Researcher: How does a small helical binder cover a site where greasy side chains lie right beside acidic ones? It has to shield the former from water without stranding the charges of the latter. The target is the toxin component of a toxin-antitoxin system, and the minibinder has 64 residues.

Target sequence: MTFDWNNEKNIMLKRDRNISFERIIIAIEQDSLLDILEHPNKEKYPNQILLLIEIDRYVYVVPCVLENDVCFLKTIFPSRKYTAKYLDFKGEENEY

Starting design: MSFARFHRKFRRARRKFRRTMMRKKRAAATAGGGRRRELHRQMRRAVRKFVAIILALLADYFNN

Here is the predicted structure of the unmutated complex.
Amino acid sequence: MTFDWNNEKNIMLKRDRNISFERIIIAIEQDSLLDILEHPNKEKYPNQILLLIEIDRYVYVVPCVLENDVCFLKTIFPSRKYTAKYLDFKGEENEY
Amino acid sequence: MSFARFHRKFRRARRKFRRTMMRKKRAAATAGGGRRRELHRQMRRAVRKFVAIILALLADYFNN
């Protein structure tokens, strides 16, 4: 099983969001994969999961789907919710 | 396999990977050129293994 994506989508992500699927692969290799979640709408998207990736202290969500032994990356979007959940006040430190 | 079982296996694999990478990164910070290059090769191998584990876990999850 490998990672793959739509090349035209990748071009649009680079142009419109200054991000790319290649950057996601690099982040995983650099230990920036924070978590993997089920898609919240499993009935509509039963074969999708969410990769949570930290880039530059912000969390990006990468929905992906399994297709014939390929983990296909659908898109990349930043998430304020997951940034707060995974990066803000993450430890149990009480330093002021 | 259930998502919960998948997730536990993922978290275990990630903890092990993080520990291995931290140990090798620290060793590389104090190593001379030849040893540093060998440690970086070992780190790249560990990354490939971790990615392969993730993909195998995903395959097991989606096939059940």
């Amino acid at each position: 099983m490998t990672f793959d994506w739509n090349n035209e989508k990748n071009i649009m992500l680079k142009r419109d969001r200054n991000i790319s699927f290649e950057r996601i692969i690099i982040a995983i290799e650099q230990d920036s994969l924070l978590d993997i979640l089920e898609h919240p709408n499993k009935e509509k998207y039963p074969n999708q999961i969410l990769l949570l990736i930290e880039i530059d202290r912000y969390v990006y969500v990468v929905p992906c789907v399994l297709e014939n032994d390929v983990c296909f990356l659908k898109t990349i979007f930043p998430s304020r919710k997951y940034t707060a959940k995974y990066l803000d006040f993450k430890g149990e430190e009480n330093e002021y | 396999m259930s998502f919960a079982r998948f997730h536990r296996k993922f978290r275990r694999a990630r903890r092990k990977f993080r520990r291995t990478m931290m140990r090798k990164k620290r060793a590389a910070a104090t190593a001379g050129g030849g040893r540093r290059r060998e440690l970086h090769r070992q780190m790249r191998r560990a990354v490939r293994k971790f990615v392969a584990i993730i993909l195998a876990l995903l395959a097991d999850y989606f096939n059940n």

Modeller: All the structures and effects on binding discussed here are computed by a model rather than measured. Each round mutates the binder, building on the best design so far, and is judged against that design.

Researcher: Take F10V, in the binder's first helix. F10 lies against target L33, D35 and I36. What happens?

Modeller: It gives a predicted loss. Valine reaches only target I36, and a new salt bridge from binder R14 to target D31 does not make up the difference. The ring probably supplies breadth that valine lacks.

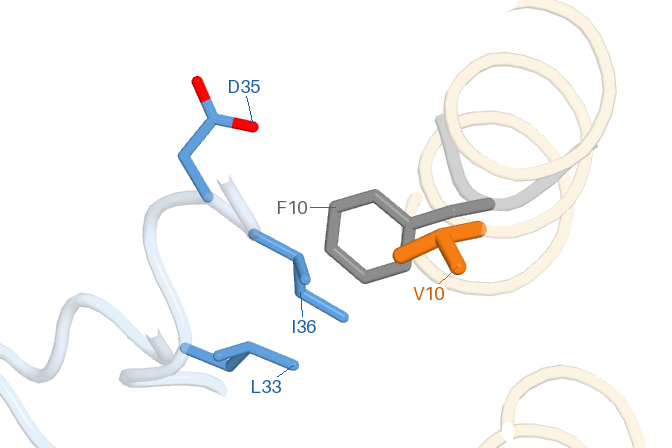
F10V beside target L33, D35 and I36, with the old side chain gray, the new one orange and target residues blue. Here and below, any dashes link polar atoms that lie close in one sampled model; a bond that most other predictions lack is treated as absent in the text.

Researcher: What about F3V/F62M? Binder F3 rests on target L37 and E38, while F62, in the second helix, meets target N47, I49 and L66.

Modeller: The pair is predicted to bind far worse. The model cannot place the binder reliably, so there are no new contacts to interpret. These rings may help anchor the helices, but the effects of the two mutations cannot be separated.

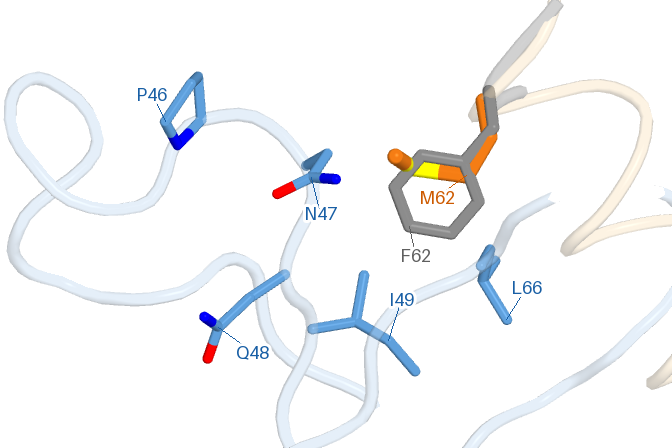
F62M with target P46, N47, Q48, I49 and L66.

Researcher: L58, in the second helix, touches target I49. How does L58I fare?

Modeller: The modelled interaction gets much stronger, and I58 is carried forward. It keeps target I49 and adds M1, while binder R14 gains a salt bridge to target D31. Isoleucine is as large as leucine but branches nearer the backbone, which seems to fit this hydrophobic patch better.

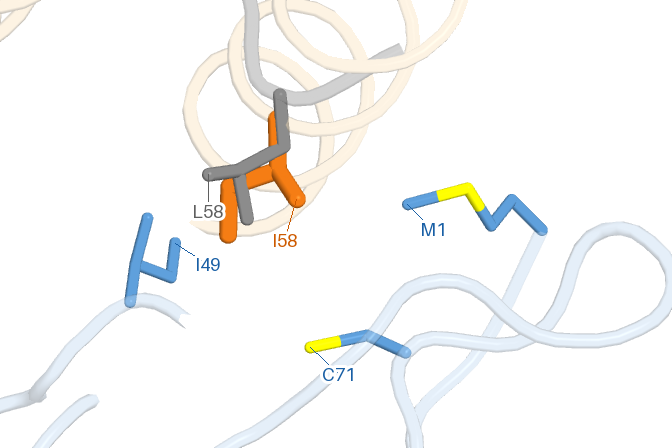
L58I with target M1, I49 and C71.

Researcher: One helical turn away, L55 sits against target M1, T2 and F3. What does L55M do?

Modeller: That is a large predicted loss. Methionine keeps those neighbours and adds target C71, though binder R14 loses its salt bridge. The contacts hardly explain so large a drop. Perhaps a flexible, unbranched chain fills the space less well than leucine.

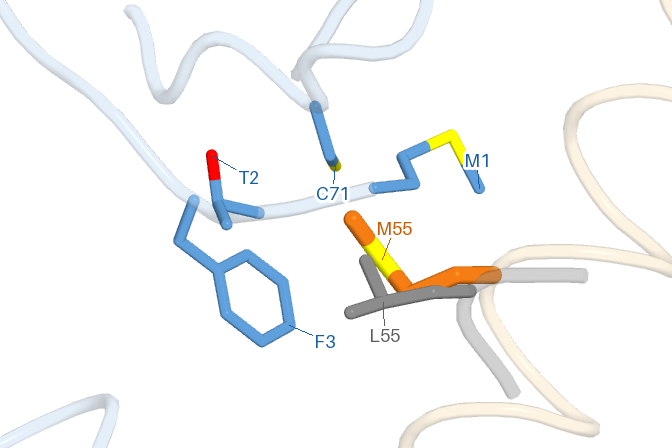
L55M with target M1, T2, F3 and C71.

Researcher: In the first helix, F17 leans on the target's acidic D31. And with F17K?

Modeller: The design is less likely to bind, by the model. K17 stays against target D31 and forms a salt bridge with it, but binder R14 and R18 lose theirs. The lysine may simply compete with its neighbours for the same carboxylate.

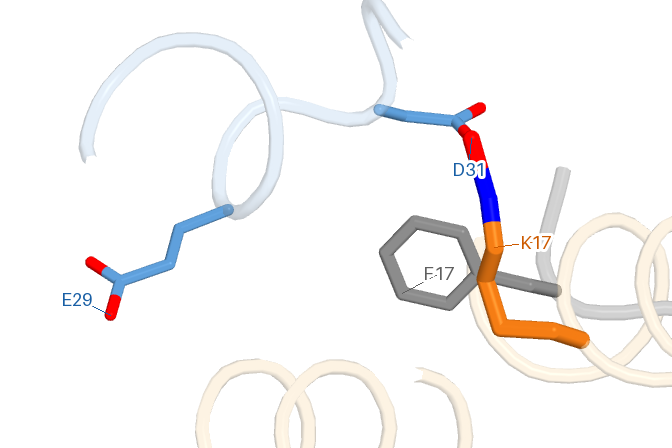
F17K with target E29 and D31.

Researcher: Binder R18 both touches target D31 and pairs with its charge. What comes of R18K?

Modeller: Predicted binding is about the same, so R18 stays. Lysine only grazes target D31, while binder R14 gains a hydrogen bond to that residue's backbone, possibly offsetting the missing salt bridge.

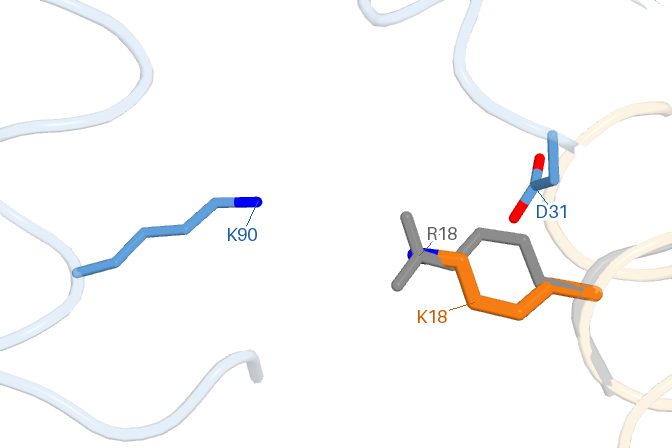
R18K with target D31 and K90.

Researcher: Back to binder F10, spread across target L33, D35 and I36. How does F10L compare?

Modeller: The modelled interface deteriorates sharply. Like valine, leucine retains only target I36, and fresh contacts from binder I54 and I58 do not rescue it. Hydrophobicity alone appears insufficient here, where a flat ring can span more of the surface.

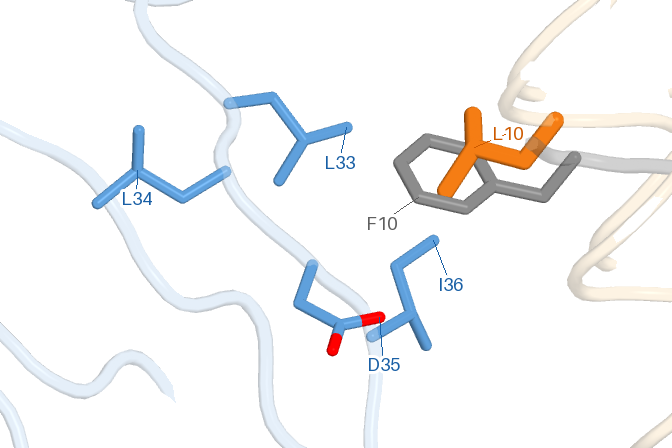
F10L with target L33, L34, D35 and I36.

Researcher: R18Y puts an aromatic ring in place of the arginine paired with target D31. What is the result?

Modeller: There is little predicted change, and the mutation is not kept. Tyrosine scarcely reaches target D31, and binder R14 again bonds to the backbone there. Together with R18K, this suggests that the R18 salt bridge is dispensable.

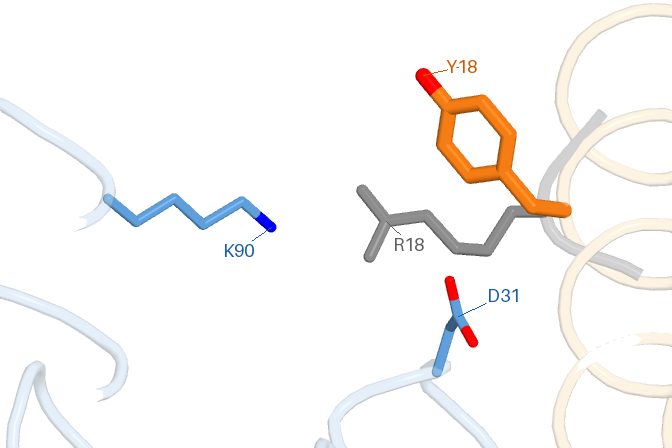
R18Y with target D31 and K90.

Researcher: Consider R14K/R18H. Both arginines form salt bridges with target D31, and R14 also hydrogen-bonds to the backbone of target L33 and touches L34.

Modeller: This round brings a predicted gain, and both mutations join I58 in the best design so far. K14 keeps only the contact with target L34, while H18 rests against target D31 and hydrogen-bonds to it. A compact polar partner may suit that aspartate better than a pair of long arginines, though neither mutation can take the credit alone.

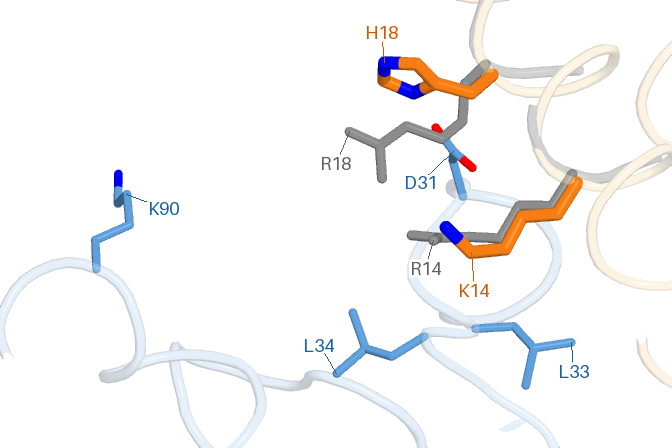
R14K/R18H with target D31, L33, L34 and K90.

Researcher: F6W/A59V enlarges a residue on each helix. F6 touches target I36, and A59 touches target M1. How does that go?

Modeller: It is predicted to bind worse. W6 still meets target I36, and V59 reaches target L66 as well as M1, so lost contacts are not the explanation. The added bulk may sit awkwardly at either position.

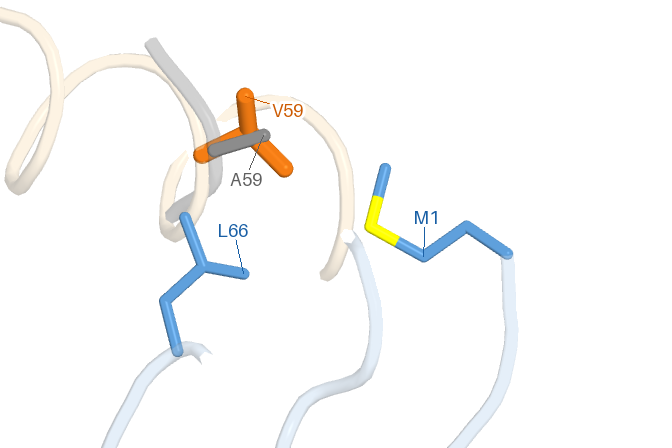
A59V with target M1 and L66.

Researcher: In the best design so far, L55 nestles among target M1, T2, F3 and C71. What about L55D?

Modeller: The modelled interaction gets weaker. Aspartate holds on to target T2 alone, and binder A59 comes away from target M1. A short, charged side chain is probably a poor match for this largely nonpolar patch.

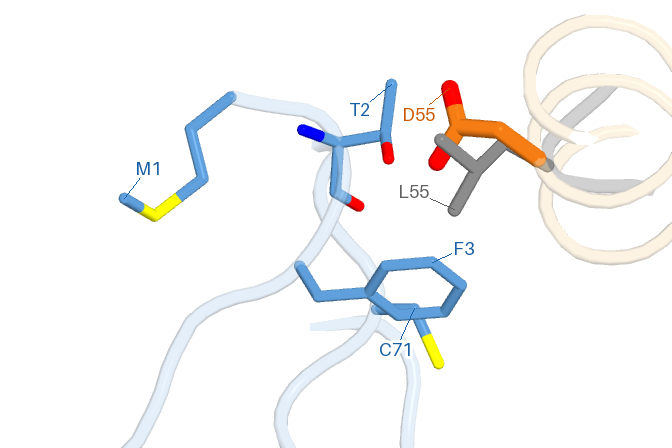
L55D with target M1, T2, F3 and C71.

Researcher: And L55V, which replaces the same leucine with a smaller hydrophobic residue?

Modeller: That is also a predicted loss. Valine likewise touches only target T2, although binder V51 picks up target T2 and F3. Since methionine, aspartate and valine all fall short, the position seems to need leucine's particular combination of reach, branching and nonpolar character.

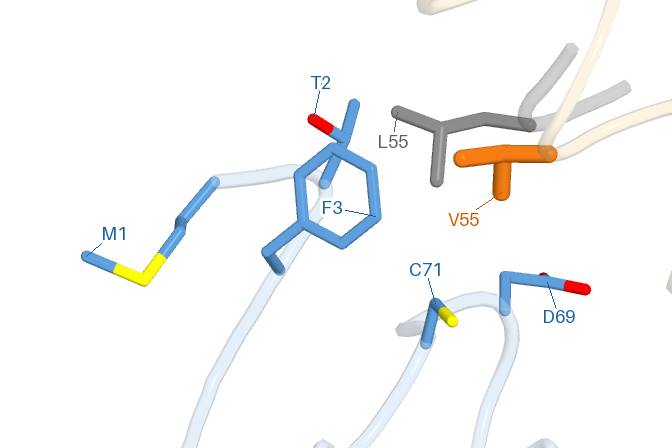
L55V with target M1, T2, F3, D69 and C71.

Researcher: A59Y puts a large ring where alanine meets target M1. What follows?

Modeller: The prediction hardly moves, so A59 remains. Tyrosine keeps target M1 and adds L66. There is apparently room for a ring here, but the extra contact brings no evident benefit.

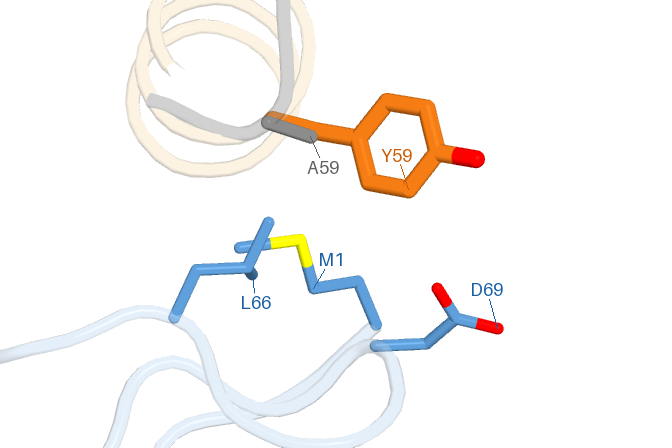
A59Y with target M1, L66 and D69.

Researcher: Near the end of the second helix, Y61 lies on target I49. How does Y61M do?

Modeller: By the model, it is less likely to bind. Methionine touches target I49 too, so the contacts leave the result unexplained. A rigid ring may cover the isoleucine better than a flexible chain does.

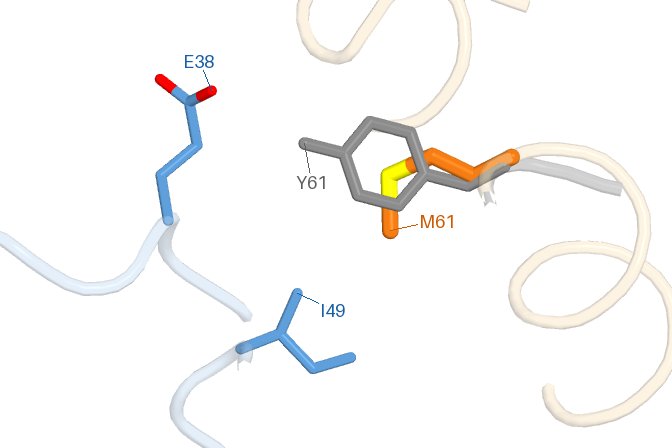
Y61M with target E38 and I49.

Researcher: F62 now contacts target N47, Q48, I49, V65 and L66, while binder N63 just brushes L66. What does F62N/N63L give?

Modeller: The modelled interface deteriorates. N62 retains only target L66, and L63 finds no lasting partner. Losing the broad ring is the likely cause, although this round does not isolate it.

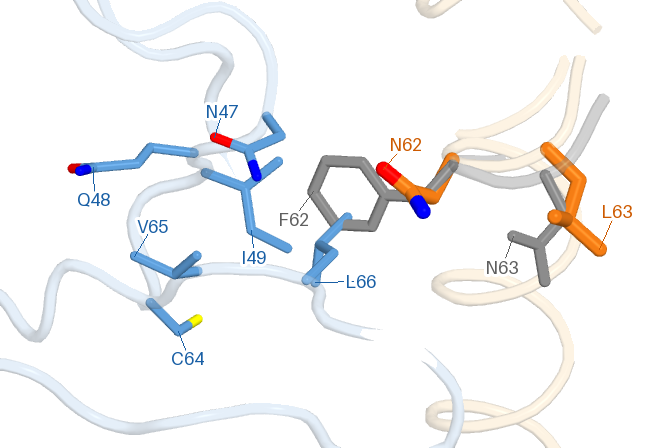
F62N/N63L with target N47, Q48, I49, C64, V65 and L66.

Researcher: R12, in the first helix, has no consistent contact with the target. What about R12K?

Modeller: Predicted binding is essentially unchanged, and R12 stays. Lysine does not engage the target either, so the swap presumably preserves the charge and leaves the interface alone.

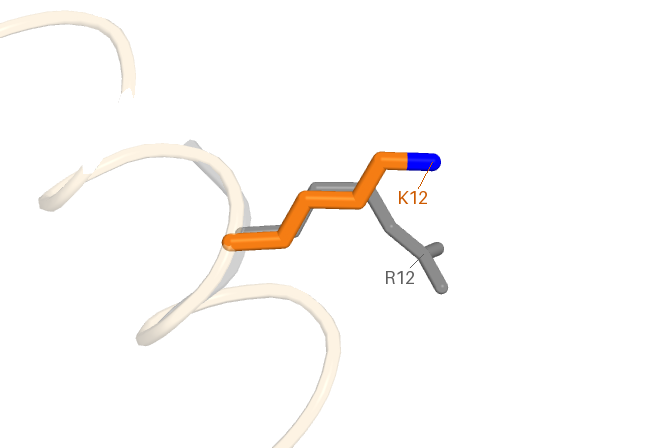
R12K, with no target residue near enough to be drawn.

Researcher: In F10Y/K14Y, the old phenylalanine covers target L33, D35 and I36, and the lysine touches target L34. How do the tyrosines fare?

Modeller: They are predicted to bind much worse. Y10 keeps the same neighbours, while Y14 leaves target L34 to touch and hydrogen-bond with D31. The contacts offer no clear cause. Y10's hydroxyl might be costly to bury, or Y14 might crowd the binder residues already around that aspartate.

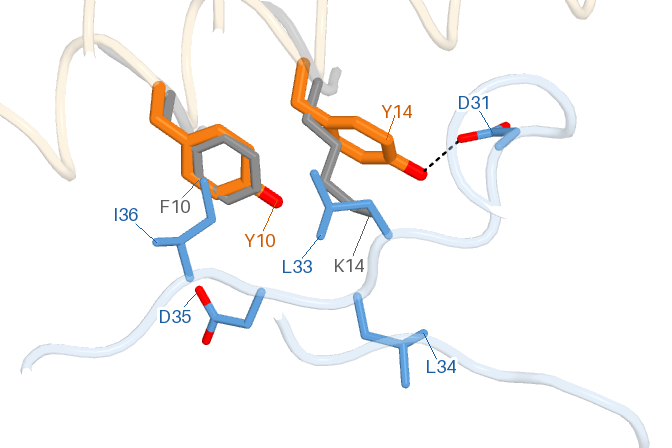
F10Y/K14Y with target D31, L33, L34, D35 and I36.

Researcher: V47, in the second helix, sits against target E29. What happens when V47G removes its side chain?

Modeller: The modelled interface improves, and G47 is kept. Glycine makes almost no contact with target E29, but binder F50 now settles on target I28 and L33, and binder H7 hydrogen-bonds to the backbone of target I36. Binder F62 gives up target Q48. Removing a greasy group beside the glutamate may let the helices seat better, despite glycine's usual cost to helix stability.

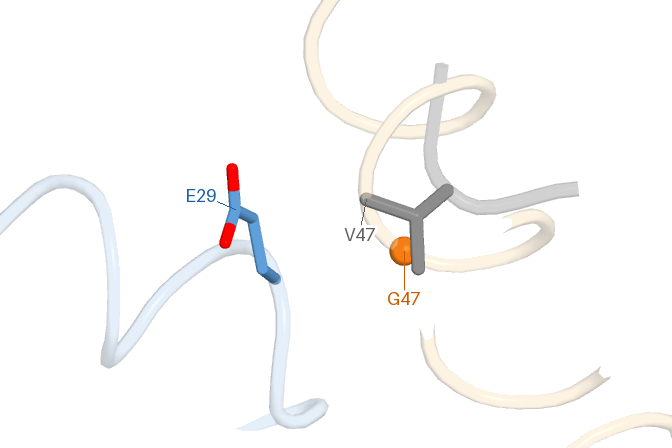
V47G with target E29.

Researcher: Which design ranks highest overall?

Modeller: The one carrying R14K/R18H/V47G/L58I. Its interface is modelled with confidence, and it is predicted to bind far better than the starting design.

Final design: MSFARFHRKFRRAKRKFHRTMMRKKRAAATAGGGRRRELHRQMRRAGRKFVAIILALIADYFNN

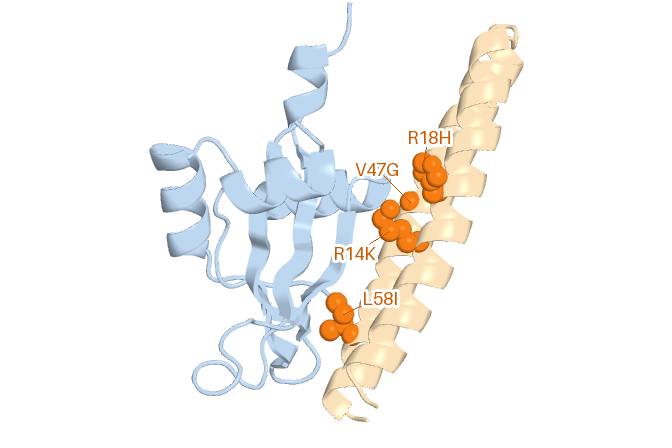
The whole final complex, with the target pale blue, the binder pale orange and the side chains that differ from the start shown as orange spheres.

Researcher: So what does this target want from a binder?

Modeller: The predictions favor closely fitted hydrophobic side chains on both helices. On the first, that means phenylalanine at position 10 across target L33, D35 and I36, with binder F3 and F6 along the same strand and H7 supplying hydrogen bonds. On the second, they favor leucine at 55 against the target's N-terminus, isoleucine at 58 among target M1, I49 and C71, and aromatic rings at 61 and 62 over target I49. Positions 3, 6 and 62 are changed only in paired mutations, so their case is less certain.

Around the target's acidic D31, the predictions favor binder K14 and H18 together, with F17 retained. Near target E29 they favor glycine at 47, with binder F50 resting on target I28 and L33. They argue against aliphatic replacements at 10, shorter or unbranched side chains at 55, and trading interface rings for flexible or polar chains. An added contact or salt bridge is not enough by itself for a predicted gain, so judge each side chain by its fit and by what it does to its neighbours.